Let's begin with the surface that our nanobody covered on its target, a GIY-YIG domain-containing protein from Alphaproteobacteria. On one side, a helix offered a methionine, a threonine and a tryptophan, with an aspartate nearby. On the other, a helix ran out into a loop of glycine, leucine and two prolines.

Here was the target: MPRERQPCVYILASKPHGTLYIGVTSDLMTRLWQHRSREVNGFTSRYGVGTLVRYEQFATMDAAIAREKQLKRRHRPWKINLIQSENPDWHDLAVGLGLPPLATR

And here was the starting nanobody: EVQLVESGGGVVQPGGSLRLSCAASGFTGILLAMYWYRQAAGIERELIATILANGRTFYVDSVKGRFTISRDNSENTMYLQMNSLRAEDTGLYYCARGTKGEKYELYWGQGTLVTVSS

Predicted complex (target, then binder):
Amino acid sequence: MPRERQPCVYILASKPHGTLYIGVTSDLMTRLWQHRSREVNGFTSRYGVGTLVRYEQFATMDAAIAREKQLKRRHRPWKINLIQSENPDWHDLAVGLGLPPLATR
Amino acid sequence: EVQLVESGGGVVQPGGSLRLSCAASGFTGILLAMYWYRQAAGIERELIATILANGRTFYVDSVKGRFTISRDNSENTMYLQMNSLRAEDTGLYYCARGTKGEKYELYWGQGTLVTVSS
Repeated sequence: MPRERQPCVYILASKPHGTLYIGVTSDLMTRLWQHRSREVNGFTSRYGVGTLVRYEQFATMDAAIAREKQLKRRHRPWKINLIQSENPDWHDLAVGLGLPPLATR
Repeated sequence: EVQLVESGGGVVQPGGSLRLSCAASGFTGILLAMYWYRQAAGIERELIATILANGRTFYVDSVKGRFTISRDNSENTMYLQMNSLRAEDTGLYYCARGTKGEKYELYWGQGTLVTVSS
């Protein structure tokens, strides 16, 4: 059971092998809701909420921030290998957490 | 066999309140989450609120603080308490329910009409 205020680093993707967005948060579900609710309601956005393809939990925000910075410095093939190591099919992990699918119906 | 039936819509003046219900039947999957959407004339359906399997709730900014989603103990009936209603809340309100299985799917009700007018 994760403790209250579980720091996370997360990766969103526009599609498999698409544009990647790396973020850090103290509340993954709130942050995912913020990203996803814009996409489900048909907003066009430069940041377009993508699928959640990976997240990592940490004991402290300092550790999560350090990991986020490390990930942002890695070249793209390294990031893709990281995603595929545990999510080779690029499943939308947010749906498994209970958020609505990006495509309605 | 699988049905979602919304009820509780009606005509109300601005500032008023309504409570919508969504009764679910015929589901055989594990409950993941339930949702409320609304649709104004000529506009695509808008997600407005969700209640997760663990009871945690989320709202879009336009309804946050005014609308409250809840679910009864059986988890087969969901509610939307709508307070401080505004003209822009007028529309057809749909509930939707997800199920966990090999492929996540949304099931939709037929909607209940909410009209906010003076």

Every structure here was predicted, and every outcome computed from the interface rather than measured. Each mutant was built on the running best, and I invite you to guess each result as we go.

We began in the binder's CDR2, with F to W at position 58, where the phenylalanine rested against M29, T30 and W33 on the target helix. Predicted engagement with the target fell sharply. The mutant could not be placed reliably, so I could only infer that the larger indole fitted this spot poorly.

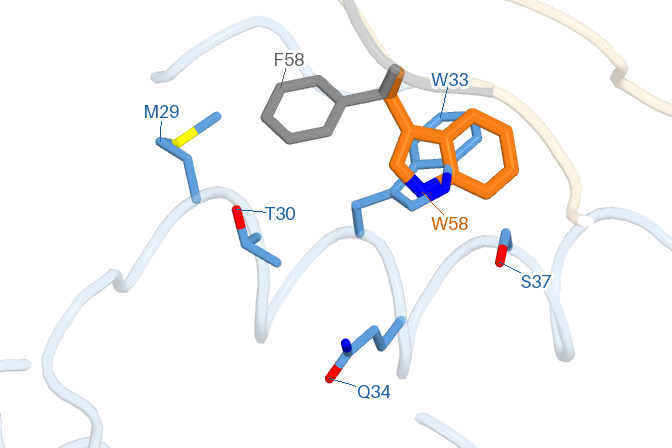
F to W at position 58, overlaid on the earlier pose, with the old side chain gray, the new one orange, and target M29, T30, W33, Q34 and S37 blue. Only one of the repeated predictions is pictured each time, with dashes for its possible hydrogen bonds; only those that persist from model to model count as bonds in the text.

Next came Y to K at position 35. This tyrosine hydrogen-bonded to the backbone of target G98 and lay against target L99 and P100. The mutant was predicted to bind far worse, and no dependable pose emerged. A flexible, charged lysine was probably a poor substitute for a ring that both covered a greasy loop and aimed a hydroxyl at its backbone.

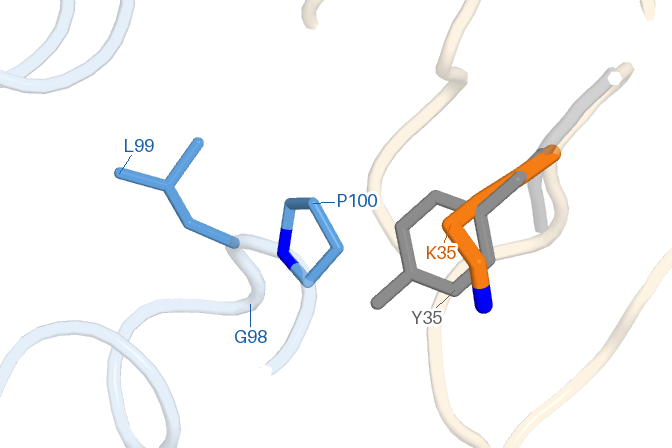
Y to K at position 35, overlaid on the earlier pose beside target G98, L99 and P100.

Then we had a pair, T to Y at position 50 and R to T at position 56. Binder T50 touched target W33, while binder R56 made a salt bridge to target D27 and a hydrogen bond to target T30. The computed verdict was strongly detrimental, with the placement left uncertain. Tyrosine may have crowded the tryptophan, but the two changes could not be separated.

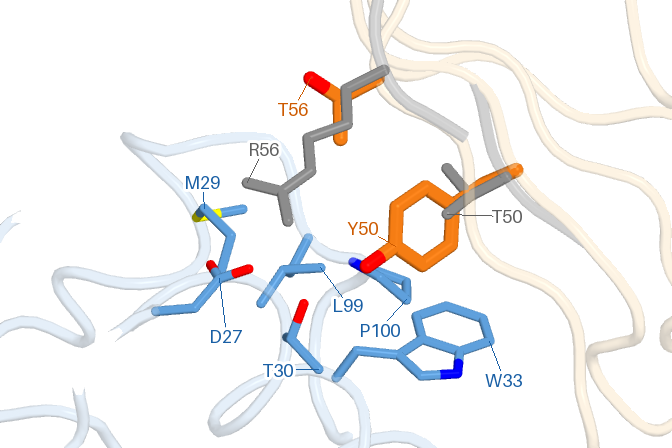
T to Y at position 50 and R to T at position 56, overlaid on the earlier pose near target D27, T30 and W33.

Another pair combined A to E at position 33 with R to K at position 56. The alanine sat against target G98, and the arginine reached target D27 and T30. Modelled engagement faded severely, leaving no trustworthy pose. Since lysine kept the positive charge, I suspected the glutamate, pressed against the target's backbone, though that remained an inference.

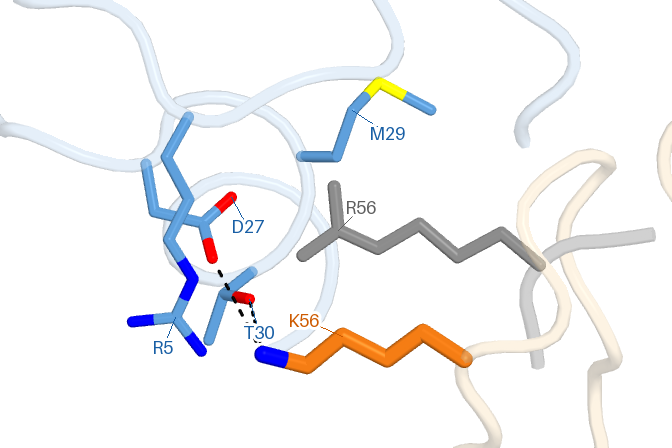
R to K at position 56, with target R5, D27, M29 and T30.

In CDR1 we then had L to I at position 31, where the leucine made no lasting contact with the target. This mutant was expected to bind better, and it became the running best. The isoleucine made no lasting contact either, although binder E46, in the framework, now met target N41. The contacts did not explain how the swap helped.

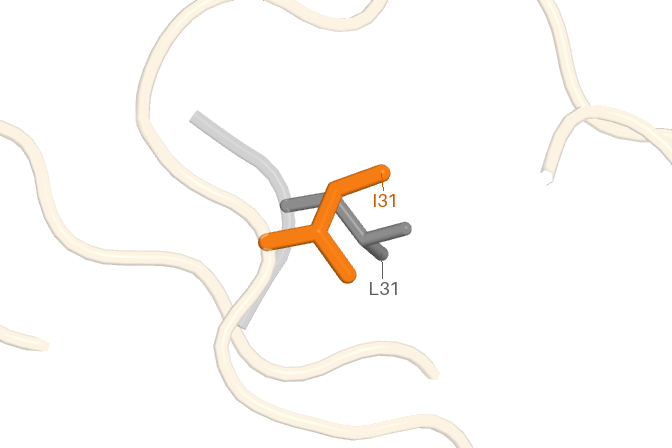
L to I at position 31, with no target residue near enough to draw.

On that background came F to P at position 58, replacing the ring that lay over target M29, T30 and W33. The prediction judged it highly detrimental and gave no reliable complex. Proline offered much less surface, and it may also have distorted the binder's backbone.

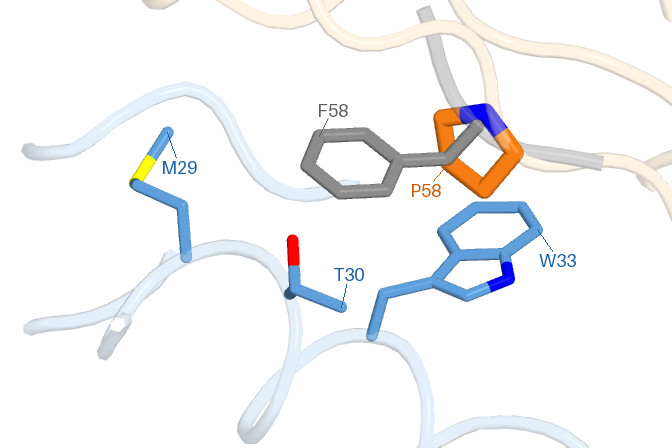
F to P at position 58, with target M29, T30 and W33.

What about F to M at position 58, facing those same target residues? Predicted engagement weakened. The methionine still touched target M29 and W33 but missed T30, and the binder's framework lost contacts too, E46 with target N41, and L47 with target V40 and N41. A flexible hydrophobic chain apparently did only part of the flat ring's job.

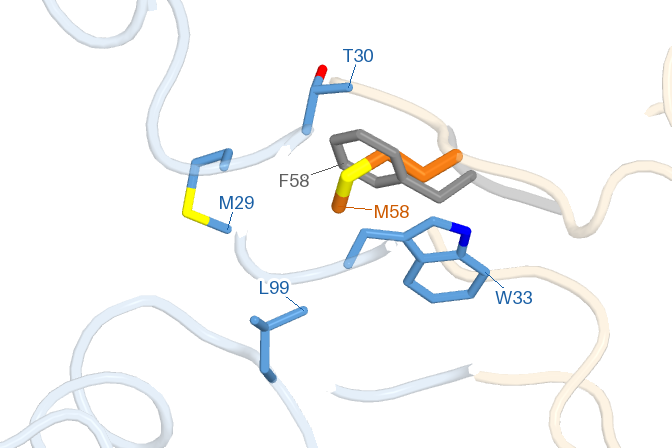
F to M at position 58, with target M29, T30, W33 and L99.

The next mutant carried A to T at position 33, where the alanine's methyl group met target G98. It was predicted to bind worse. Although larger, the threonine only grazed that glycine, which suggested that a branched side chain hindered a close approach.

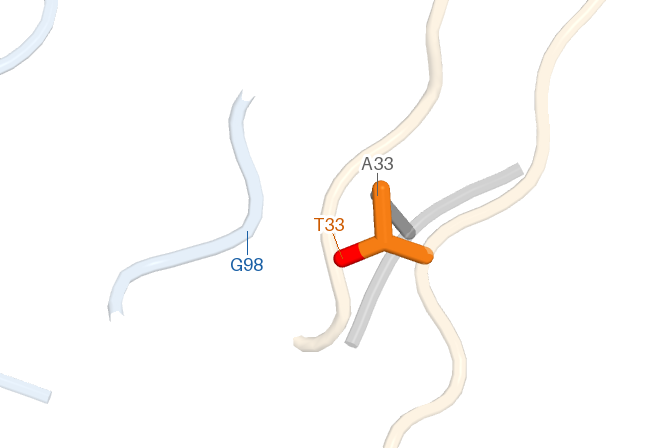
A to T at position 33, beside target G98.

Then came Y to L at position 35. In the running best, the tyrosine bonded to the backbone of target G98 and leaned on target P100. The computed verdict was heavily unfavorable, and no convincing pose was found. Hydrophobicity alone seemed insufficient, since leucine, like lysine, lacked both the ring and the hydroxyl.

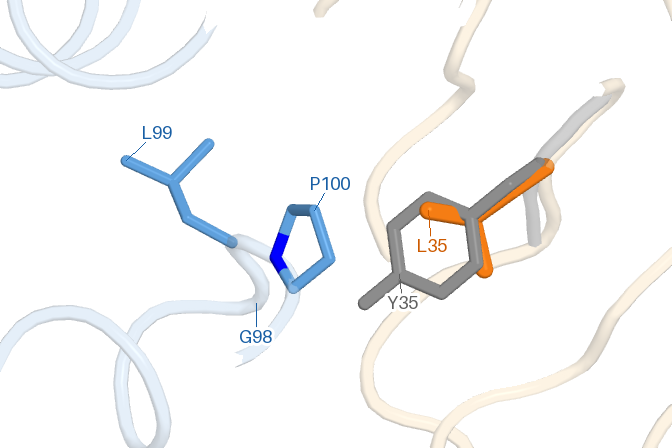
Y to L at position 35, overlaid on the earlier pose near target G98, L99 and P100.

We next had L to G at position 32 together with L to H at position 52. Binder L32 brushed target V95, G96 and G98, and binder L52 nestled against target M29 and G98. Expected engagement dropped steeply, with no clear placement. Glycine might have loosened CDR1, or histidine might have been too polar for that contact, and either could have been enough.

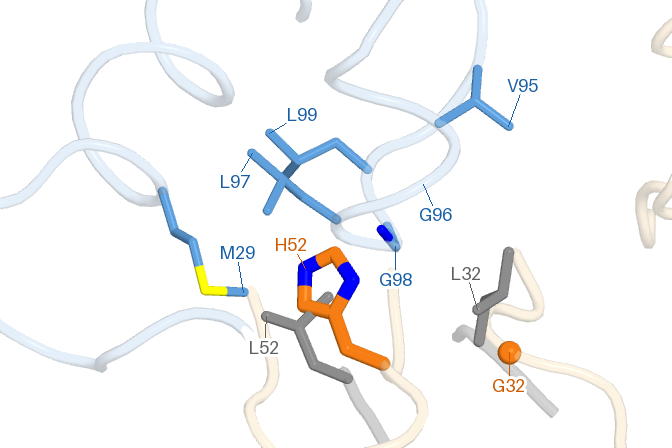
L to G at position 32 and L to H at position 52, with target M29 and V95 through L99.

Over in CDR3 came T to E at position 99 with L to E at position 106. The threonine had no consistent target partner, and the leucine only skimmed target P101. This mutant was predicted to bind better, so both changes joined the running best. Binder E99 still had no steady partner and E106 still skimmed the proline, while binder L47 gained a contact with target S37. The glutamates may have been comfortable in water at the rim, but their contacts did not explain the gain, and neither could be credited alone.

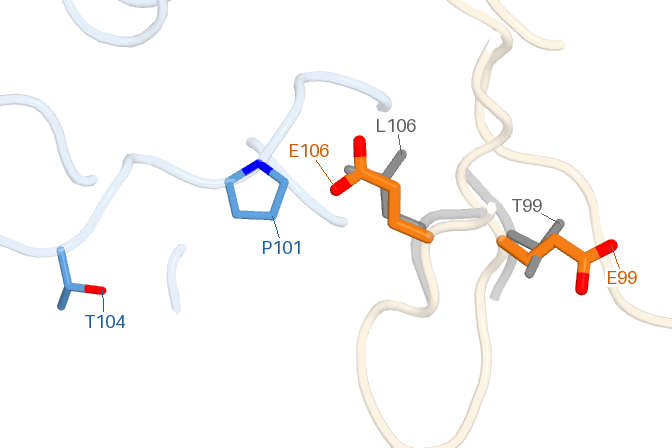
T to E at position 99 and L to E at position 106, with target P101 and T104.

The following change was T to E at position 50, where the threonine sat against target W33. The modelled verdict was severely detrimental, and the pose was unresolved. Burying a charge beside the tryptophan was probably costly. Taken with the earlier pair that put tyrosine here, the result hinted at limited room.

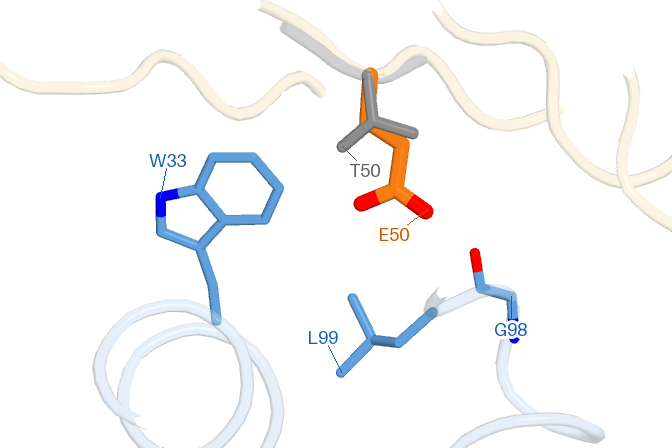
T to E at position 50, overlaid on the earlier pose with target W33, G98 and L99.

Then two tyrosines changed together, Y to V at position 35 and Y to F at position 104. The former held the backbone of target G98 and touched P100, and the latter lay against target V95 and P101. Predicted engagement declined greatly, and the binder shifted. Its V35 had no steady contact, while its F104 sat on target P100 and P101. Binder A33 moved from target G98 to P100, binder L52 met target L99, and target W33 traded a hydrogen bond with the binder's Y59 backbone for one with its T50. The earlier mutants made the missing Y35 my main suspect, though the phenylalanine was never tested alone.

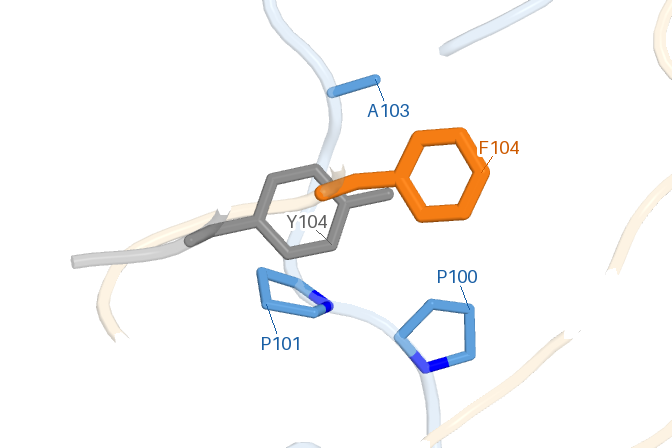
Y to F at position 104, with the old binder overlaid on the new pose near target P100, P101 and A103.

Next was R to Q at position 56. By now the arginine lay against target E4, formed salt bridges with target E4 and D27, and hydrogen-bonded to target T30, while sitting close to the positive target R5. The mutant was expected to bind about equally, and the running best kept its arginine. Glutamine made only glancing contact with target D27, M29 and T30. Perhaps the bridges had been offset by repulsion from R5 and the cost of shedding water. That tolerance also turned suspicion toward positions 50 and 33 in the earlier pairs.

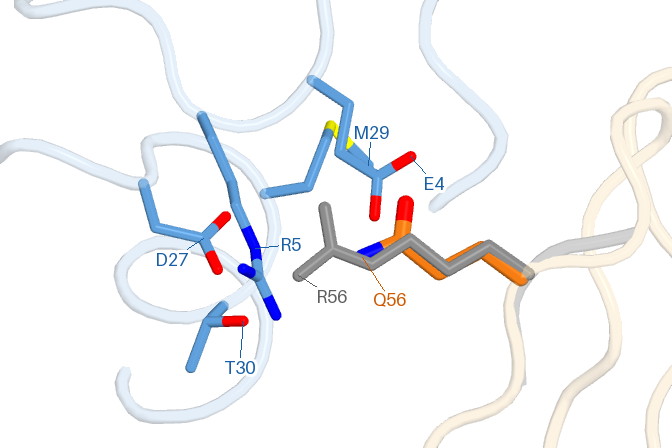
R to Q at position 56, with target E4, R5, D27, M29 and T30.

Back in CDR3 came G to L at position 98, where the binder's glycine had no regular contact with the target. Modelled engagement strengthened, and this mutant became the running best. The leucine reached V95, P101 and the target's own G98, while binder Y104 gave up target P101 and picked up G96. The new side chain probably filled an empty space over a nonpolar patch.

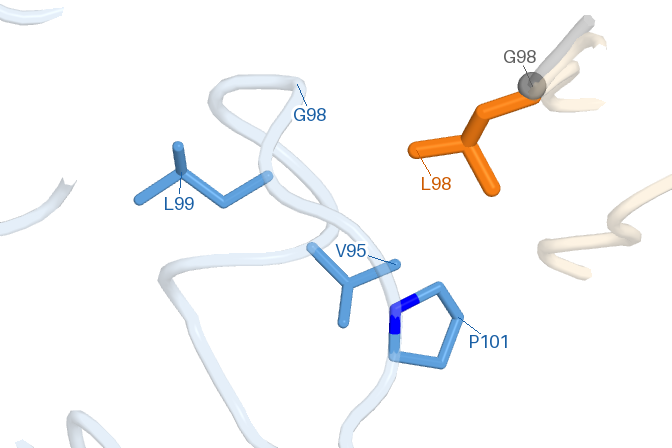
G to L at binder position 98, with target V95, G98, L99 and P101.

Then we had F to D at position 58, where the ring still covered target M29, T30 and W33. The computed verdict was strongly detrimental, with no credible pose. A short, charged aspartate presumably gave up the nonpolar packing and was costly to bury.

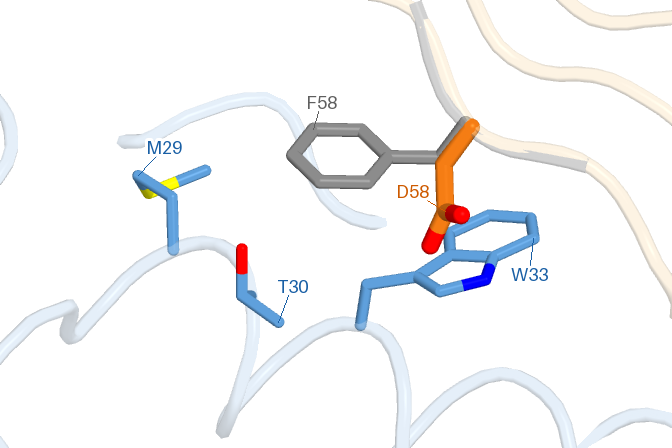
F to D at position 58, overlaid on the earlier pose beside target M29, T30 and W33.

The best design overall therefore carried L to I at position 31, G to L at position 98, T to E at position 99 and L to E at position 106. It was predicted to bind far better than the start, and its interface was modelled with confidence.

Here was its sequence: EVQLVESGGGVVQPGGSLRLSCAASGFTGIILAMYWYRQAAGIERELIATILANGRTFYVDSVKGRFTISRDNSENTMYLQMNSLRAEDTGLYYCARLEKGEKYEEYWGQGTLVTVSS

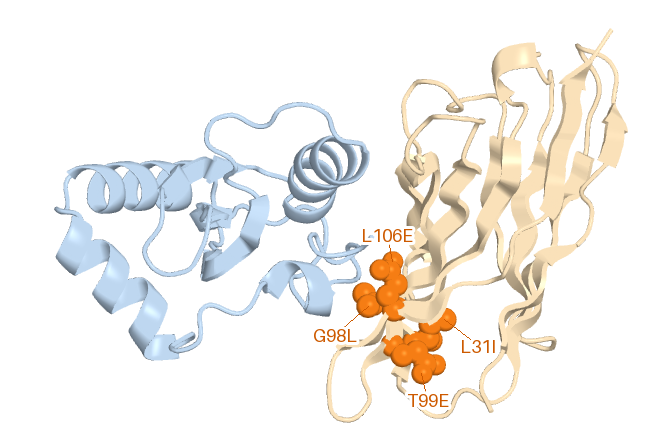
The whole final complex, with the target pale blue, the binder pale orange, and side chains that differ from the start as orange spheres.

So what did this target want from a binder? The predictions favored two aromatic anchors, a phenylalanine at binder position 58 over target M29, T30 and W33, and a tyrosine at 35 that covered target P100 and bonded to the backbone of target G98. Around them, they favored a small alanine at 33, a compact threonine at 50, and a leucine at 98 reaching target V95 and P101. Isoleucine at 31 and the paired glutamates at 99 and 106 helped for less clear reasons, while position 56 accepted glutamine about as well as arginine. The predictions argued against replacing either anchor, even with another hydrophobic residue, against giving up the leucines at 32 and 52 together, and against bringing bulk or charge into positions 33 and 50.